Student: The target is an AMP-binding enzyme from Staphylococcus pettenkoferi, possibly just one domain of it. The site mixes charged side chains, aromatic rings and exposed backbone. How does a binder cover the greasy parts while giving the polar groups partners to replace the water they lose?

Tutor: We can examine that with an 81-residue minibinder, comparing each mutant with the running best. All the structures and binding effects here are computed, not measured.

Student: The target sequence is: MIGGRNVYPSEIEAQALTHPDISEVLVIGETHAQFGQVAVMLYVGERTLTYREFRHFMEDRCARYQIPSKLLRVAEMEYTASGKIARKRMALAYEEGRLKR

The starting binder is: GIKELARRLERARSAAEAVDILFPLSRVYKAEEEEIKRDGEARRLLRKGARRALELVPRMRDYINPEIQEFFRRFAEELAQ

The two are predicted to dock like this:
């Protein structure tokens, strides 16, 4: 919950995937000392996007409070046997500083 | 621990790495502030790490929104004193 409103990662992920330089995306939460829960976008793509570039892209696609506060380009996503991104494993790796960049 | 995080921050090689360290470091600092302020070695290590973080602040804009970048800048300035 960000700013007293629910944030649905799948909605944000779907919008971010429309960006031509993003091929895979996962939105997770992280607790910030001052701002509470913030959305972190992990993504695979051909280049590192700047935050300003990404925010500009997203402003017409979702509400301002839904735009992730942190971007992190990763080398690859981990997948479950069912072929979906392994959200729990990715979140744990992020928290432990083990993501391949 | 706060001392380990401070040492990692001093050794940070990029703004991306510094941002990754500052998230947990600021949470631990908030939770343990009184103990840390009474610990001279912790304060010394945090000062060193914060000075390194300040060198990297301008590049943090590539990874986090401006409000979080400004928070980390002020946080590091306070610790670097």
């Amino acid at each position: 919950m960000i700013g007293g409103r629910n944030v649905y990662p799948s909605e944000i992920e779907a919008q971010a995937l429309t960006h031509p330089d993003i091929s895979e995306v996962l939105v997770i939460g992280e607790t910030h000392a001052q701002f509470g829960q913030v959305a972190v976008m992990l993504y695979v793509g051909e280049r590192t996007l700047t935050y300003r570039e990404f925010r500009h892209f997203m402003e017409d696609r979702c509400a301002r409070y839904q735009i992730p506060s942190k971007l992190l380009r990763v080398a690859e996503m981990e997948y479950t046997a069912s072929g979906k991104i392994a959200r729990k494993r990715m979140a744990l790796a992020y928290e432990e500083g083990r993501l391949k960049r | 621990g706060i001392k380990e995080l401070a040492r990692r921050l001093e050794r940070a090689r990029s703004a991306a790495e510094a941002v990754d360290i500052l998230f947990p470091l600021s949470r631990v600092y908030k939770a343990e502030e009184e103990e840390i302020k009474r610990d001279g070695e912790a304060r010394r290590l945090l000062r060193k790490g914060a000075r390194r973080a300040l060198e990297l602040v301008p590049r943090m804009r590539d990874y986090i929104n401006p409000e979080i970048q400004e928070f980390f800048r002020r946080f590091a300035e306070e610790l670097a004193q």

How do they fit together?

Tutor: In the model, the binder's second helix lies against the target's Glu30 to Ala33, Lys70 and Arg101. Binder residues 62 to 65 hydrogen-bond to the target's backbone, and the fourth helix rests on its His32 to Phe35 loop.

Student: Take a claim: changing aspartate 20 to asparagine and phenylalanine 23 to methionine leaves predicted binding about equal. True or false?

Tutor: False; this mutant is predicted to bind far worse. Both positions are in the second helix, where Asp20 forms salt bridges with the target's Lys70 and Arg101, and Phe23 lies against its Glu30, His32 and Lys70. Asparagine removes the charge, and methionine trades a flat ring for a flexible chain. No reliable bound arrangement emerges, and either replacement could be responsible.

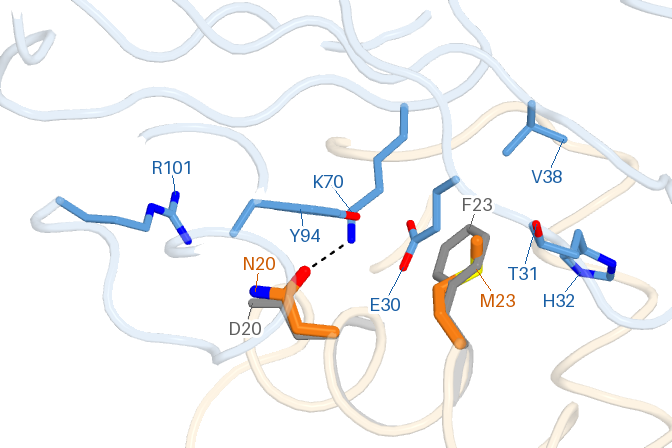
Aspartate 20 to asparagine and phenylalanine 23 to methionine, with old side chains gray, new ones orange, and target residues including Glu30, His32, Lys70 and Arg101 blue. Only one of the repeated predictions is pictured each time, with dashes for its possible hydrogen bonds; a bond that most other predictions lack is treated as absent in the text.

Student: Would alanine 76 to leucine help or hurt?

Tutor: Neither, according to the prediction. This fourth-helix position makes no lasting contact with the target as either residue, so the extra hydrophobic surface apparently has nothing there to cover. Alanine stays.

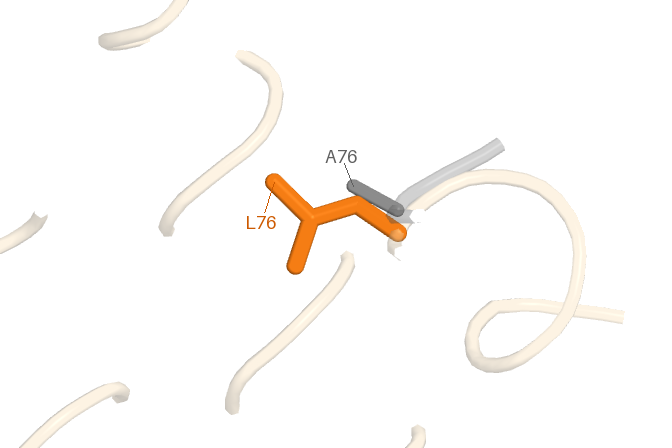
Alanine 76 to leucine, with no target residue near enough to show.

Student: Does tyrosine 63 to glutamate enhance affinity?

Tutor: No, predicted affinity is greatly diminished. Tyr63, in the third helix, makes a backbone-to-backbone hydrogen bond with the target's Leu71, whereas the mutant has no trustworthy placement. Glutamate has the same backbone atoms, so that bond alone doesn't explain the loss. Perhaps the ring holds this segment in shape, or a charge is unwelcome here.

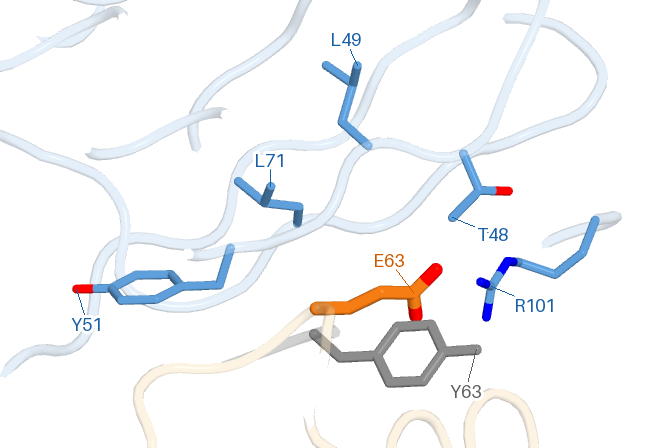
Tyrosine 63 to glutamate, near the target's Leu49, Tyr51 and Leu71.

Student: True or false: with arginine 11 to asparagine and alanine 16 to glutamate, the binder is expected to bind less well.

Tutor: False; it is predicted to bind about as well. Position 11, in the first helix, has no stable target contact either way. Ala16, in the second, only grazes the target's Arg101, while glutamate forms a salt bridge with it and rests against the target's Leu72. An exposed ion pair competes with water, which may limit its value. The starting design remains the running best.

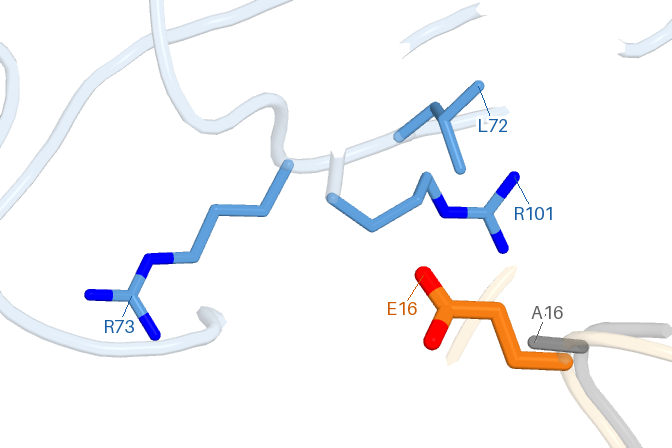
Alanine 16 to glutamate, beside the target's Leu72, Arg73 and Arg101.

Student: What would you expect from alanine 16 to glutamate together with asparagine 65 to serine?

Tutor: Stronger predicted binding, making this the running best. Glu16 again reaches the target's Arg101 and Leu72. In the loop before the binder's fourth helix, Ser65 keeps asparagine's packing against the target's Tyr51 and Ser69 and the backbone bond to Ser69, but gives up a further hydrogen bond to that residue. The binder's Glu67 also gains a salt bridge with the target's Arg64. The previous mutant hints that serine matters, but neither replacement is tested alone, so both carry forward with shared credit.

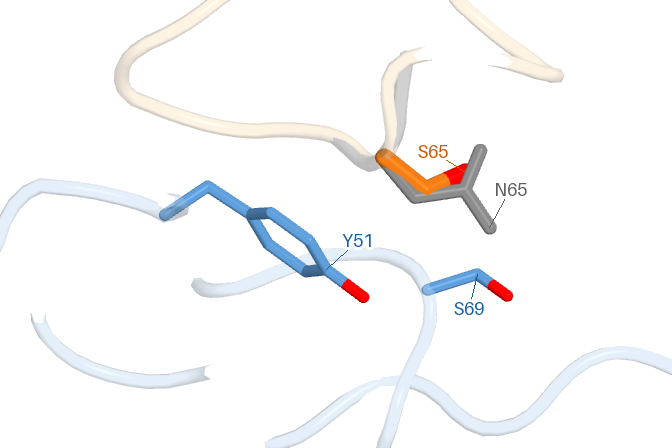
Asparagine 65 to serine, beside the target's Tyr51 and Ser69.

Student: Does arginine 59 to lysine push affinity up or down?

Tutor: Neither direction, the model suggests. This third-helix position stays positive and has no steady hold on the target. Elsewhere, the binder's Ile68 and Phe71 gain packing on the target's Val38 and Phe35, while its Glu16 and Glu67 lose the target's Leu72 and Arg64, with no apparent net effect. Arginine stays.

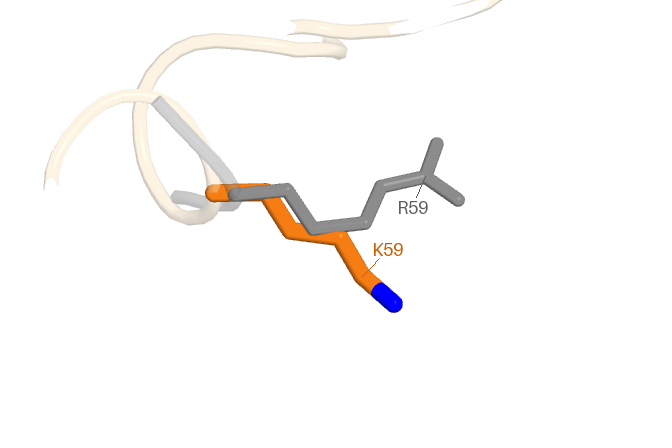
Arginine 59 to lysine, with no target residue close enough to draw.

Student: Another claim: the mutant with arginine 11 to asparagine and arginine 61 to glutamate matches the running best in predicted binding. True or false?

Tutor: True, they come out about equal. Position 11 still lacks a target partner, and position 61, in the third helix, just brushes the target's Tyr51 with either charge. Neither replacement is kept.

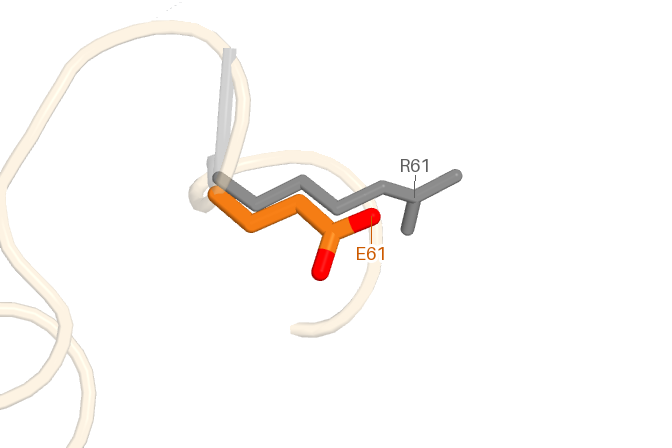
Arginine 61 to glutamate, with no target residue in drawing range.

Student: Would arginine 61 to glutamate help or hurt on its own?

Tutor: Neither, by the prediction, so the previous pair probably isn't hiding opposite effects. Glu61 skims the target's Tyr51 and now Arg52 without forming a salt bridge, and the binder's Glu16 slips off the target's Leu72. An opposite charge nearby seems insufficient, and arginine stays.

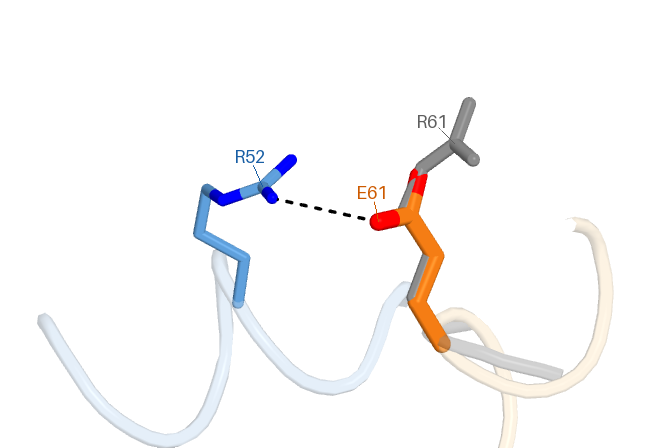
Arginine 61 to glutamate, near the target's Arg52.

Student: Does lysine 48 to arginine enhance affinity?

Tutor: No, computed affinity is comparable. Both are positive, and neither engages the target from this third-helix position. The binder's Phe71 picks up the target's Phe35, while its Glu16 and Glu67 again let go of the target's Leu72 and Arg64, suggesting that those contacts are marginal. Lysine stays.

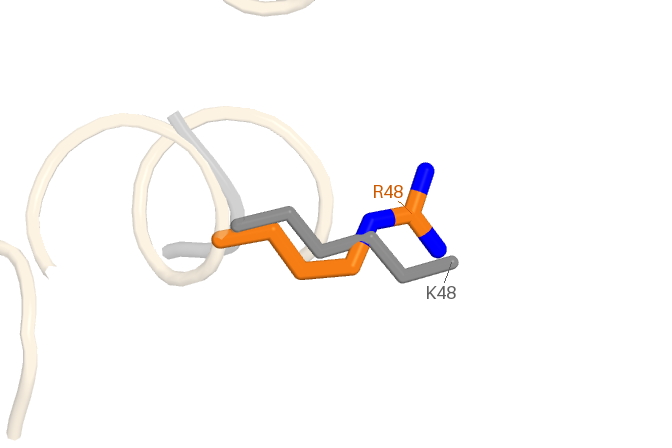
Lysine 48 to arginine, with no target residue near enough to appear.

Student: True or false: lysine 37 to arginine plus glutamate 78 to arginine weakens predicted binding.

Tutor: False; the prediction is about level. These positions, in the second and fourth helices, make no persistent target contact before or after, which probably explains why even a charge reversal is tolerated. The binder's Ile68 gains packing on the target's Val38, but the running best stands.

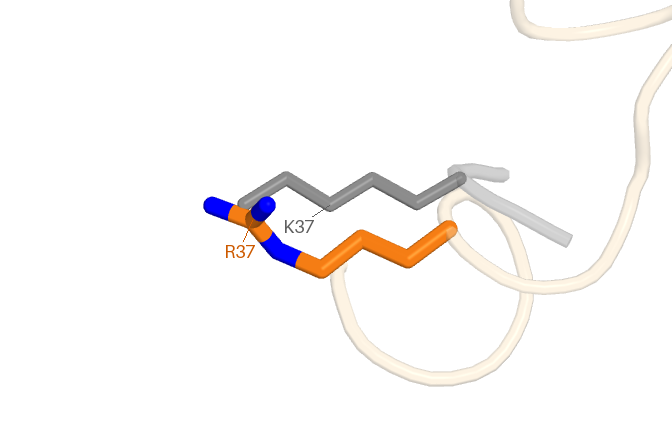
Lysine 37 to arginine, with no target residue close enough to show.

Student: What should phenylalanine 23 to leucine do to binding strength?

Tutor: Weaken it sharply, the prediction says, leaving no dependable pose. The binder's Phe23 lies across the target's Glu30, His32 and Lys70. Leucine is hydrophobic too, but smaller and branched. Together with the earlier methionine mutant, this suggests that the patch needs a broad, flat ring, so phenylalanine stays.

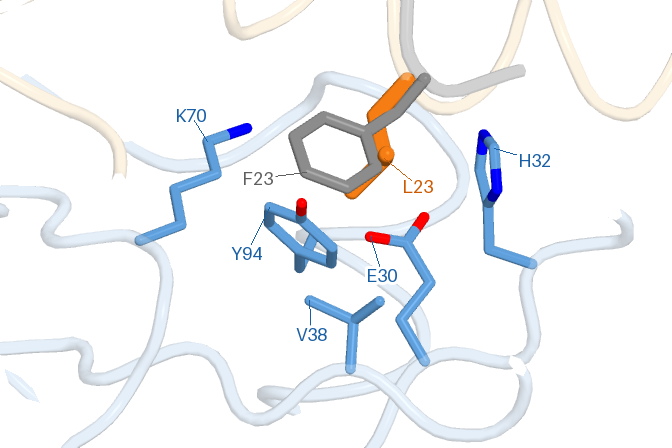
Phenylalanine 23 to leucine, among the target's Glu30, His32, Val38, Lys70 and Tyr94.

Student: Does phenylalanine 71 to threonine move affinity up or down?

Tutor: Up, in the prediction, and this becomes the running best. In the fourth helix, Phe71 leans on the target's His32, Ala33 and Gln34. Threonine hydrogen-bonds to His32 and packs against it and Phe35. The binder's Glu67 and Phe72 also gain contact with the target's Phe35 and His32 respectively, though its Glu16 leaves the target's Leu72. Plausibly, the smaller side chain lets the helix settle against this loop while giving the histidine a polar partner.

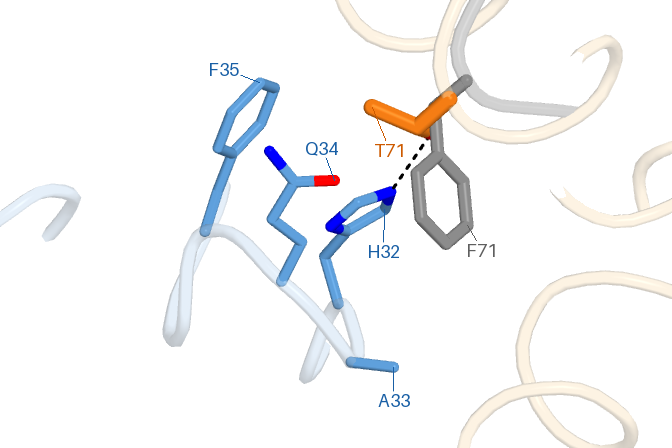
Phenylalanine 71 to threonine, against the target's His32, Ala33, Gln34 and Phe35.

Student: Claim: glutamate 67 to tyrosine leaves predicted binding about the same. True or false?

Tutor: False; it is predicted to be far worse, with no convincing complex. From the fourth helix, Glu67 touches the target's Phe35 and forms salt bridges with its Arg55 and Arg64. Tyrosine could in principle pack against phenylalanine, but it is bulkier and uncharged. The lost charge pairing is a likely cause, and glutamate stays.

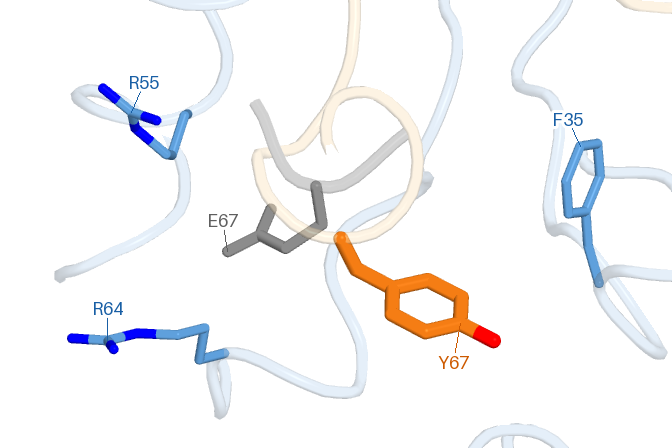
Glutamate 67 to tyrosine, near the target's Phe35, Arg55 and Arg64.

Student: Would isoleucine 64 to tyrosine help or hurt?

Tutor: Hurt, and heavily, according to the model. The binder's Ile64 packs against the target's Lys70 from the loop, between residues that bond to the target's backbone. The mutant cannot be placed with confidence. A long ring with a hydroxyl may crowd this junction and disturb those bonds, so isoleucine stays.

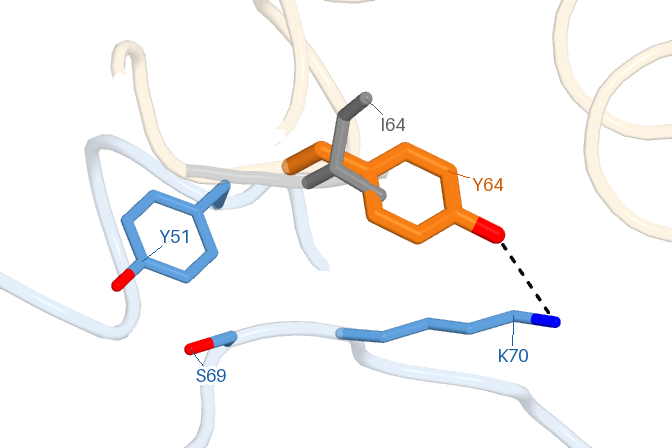
Isoleucine 64 to tyrosine, beside the target's Tyr51, Ser69 and Lys70.

Student: Does serine 65 to glutamate enhance affinity?

Tutor: No, predicted affinity is diminished. Glutamate keeps this loop position's packing on the target's Tyr51 and Ser69 and its backbone bond, and even adds a hydrogen bond to Ser69. The contacts don't account for the decline; stripping water from a charged group may cost more than that bond repays. Serine stays.

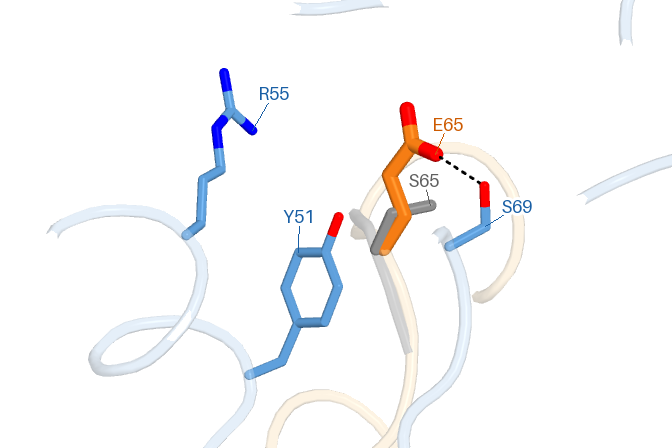
Serine 65 to glutamate, near the target's Tyr51, Arg55 and Ser69.

Student: True or false: with valine 19 to isoleucine, the binder is expected to bind less well than the running best.

Tutor: False; it is predicted to bind better, and the replacement is kept. Both residues pack against the target's Lys70 from the second helix, so no new partner explains the gain. Isoleucine's extra carbon may cover the lysine's hydrocarbon stem more fully.

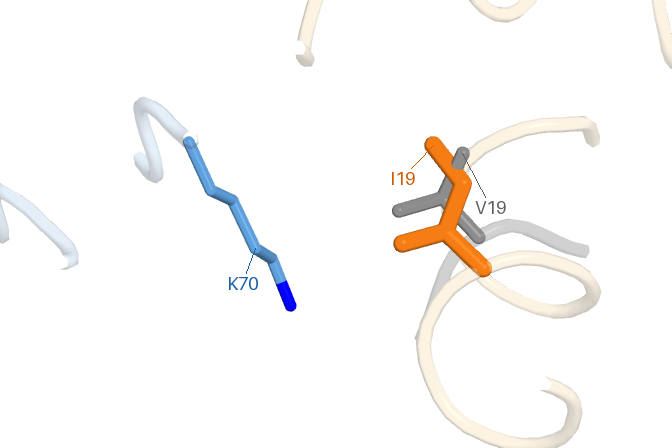
Valine 19 to isoleucine, against the target's Lys70.

Student: Which design is best overall?

Tutor: That one, combining alanine 16 to glutamate, valine 19 to isoleucine, asparagine 65 to serine and phenylalanine 71 to threonine. It is predicted to bind far better than the start, with a confidently modelled interface.

Its sequence is: GIKELARRLERARSAEEAIDILFPLSRVYKAEEEEIKRDGEARRLLRKGARRALELVPRMRDYISPEIQETFRRFAEELAQ

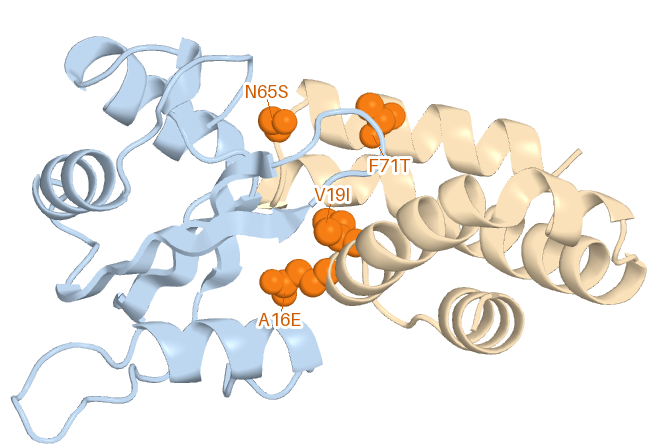
The whole final complex, with the target pale blue, the binder pale orange and side chains that differ from the start as orange spheres.

Student: So what does this target want from a binder?

Tutor: The predictions favor surrounding the target's Lys70 with compact hydrophobic side chains, Ile19 and Ile64, and an acid, Asp20. That aspartate and the binder's Glu16 pair with the target's Arg101, while the binder's Glu67 pairs with the target's Arg55. Near the target's His32, they favor an aromatic ring at binder position 23 and a small polar threonine at 71, with the binder's Ile68 and Phe72 packing alongside.

The backbone bonds to the target's Tyr51, Leu71 and Ser69 come from binder positions 62, 63 and 65, with tyrosine favored at 63 and a small neutral residue at 65. The binder's Arg27 and Lys30 also hold the target's Glu30 to Ala33 stretch, though neither is varied here.

The predictions argue against losing the binder's ring at 23, putting glutamate at 63 or 65, or putting tyrosine at 64 or 67. Replacements away from the interface make little predicted difference.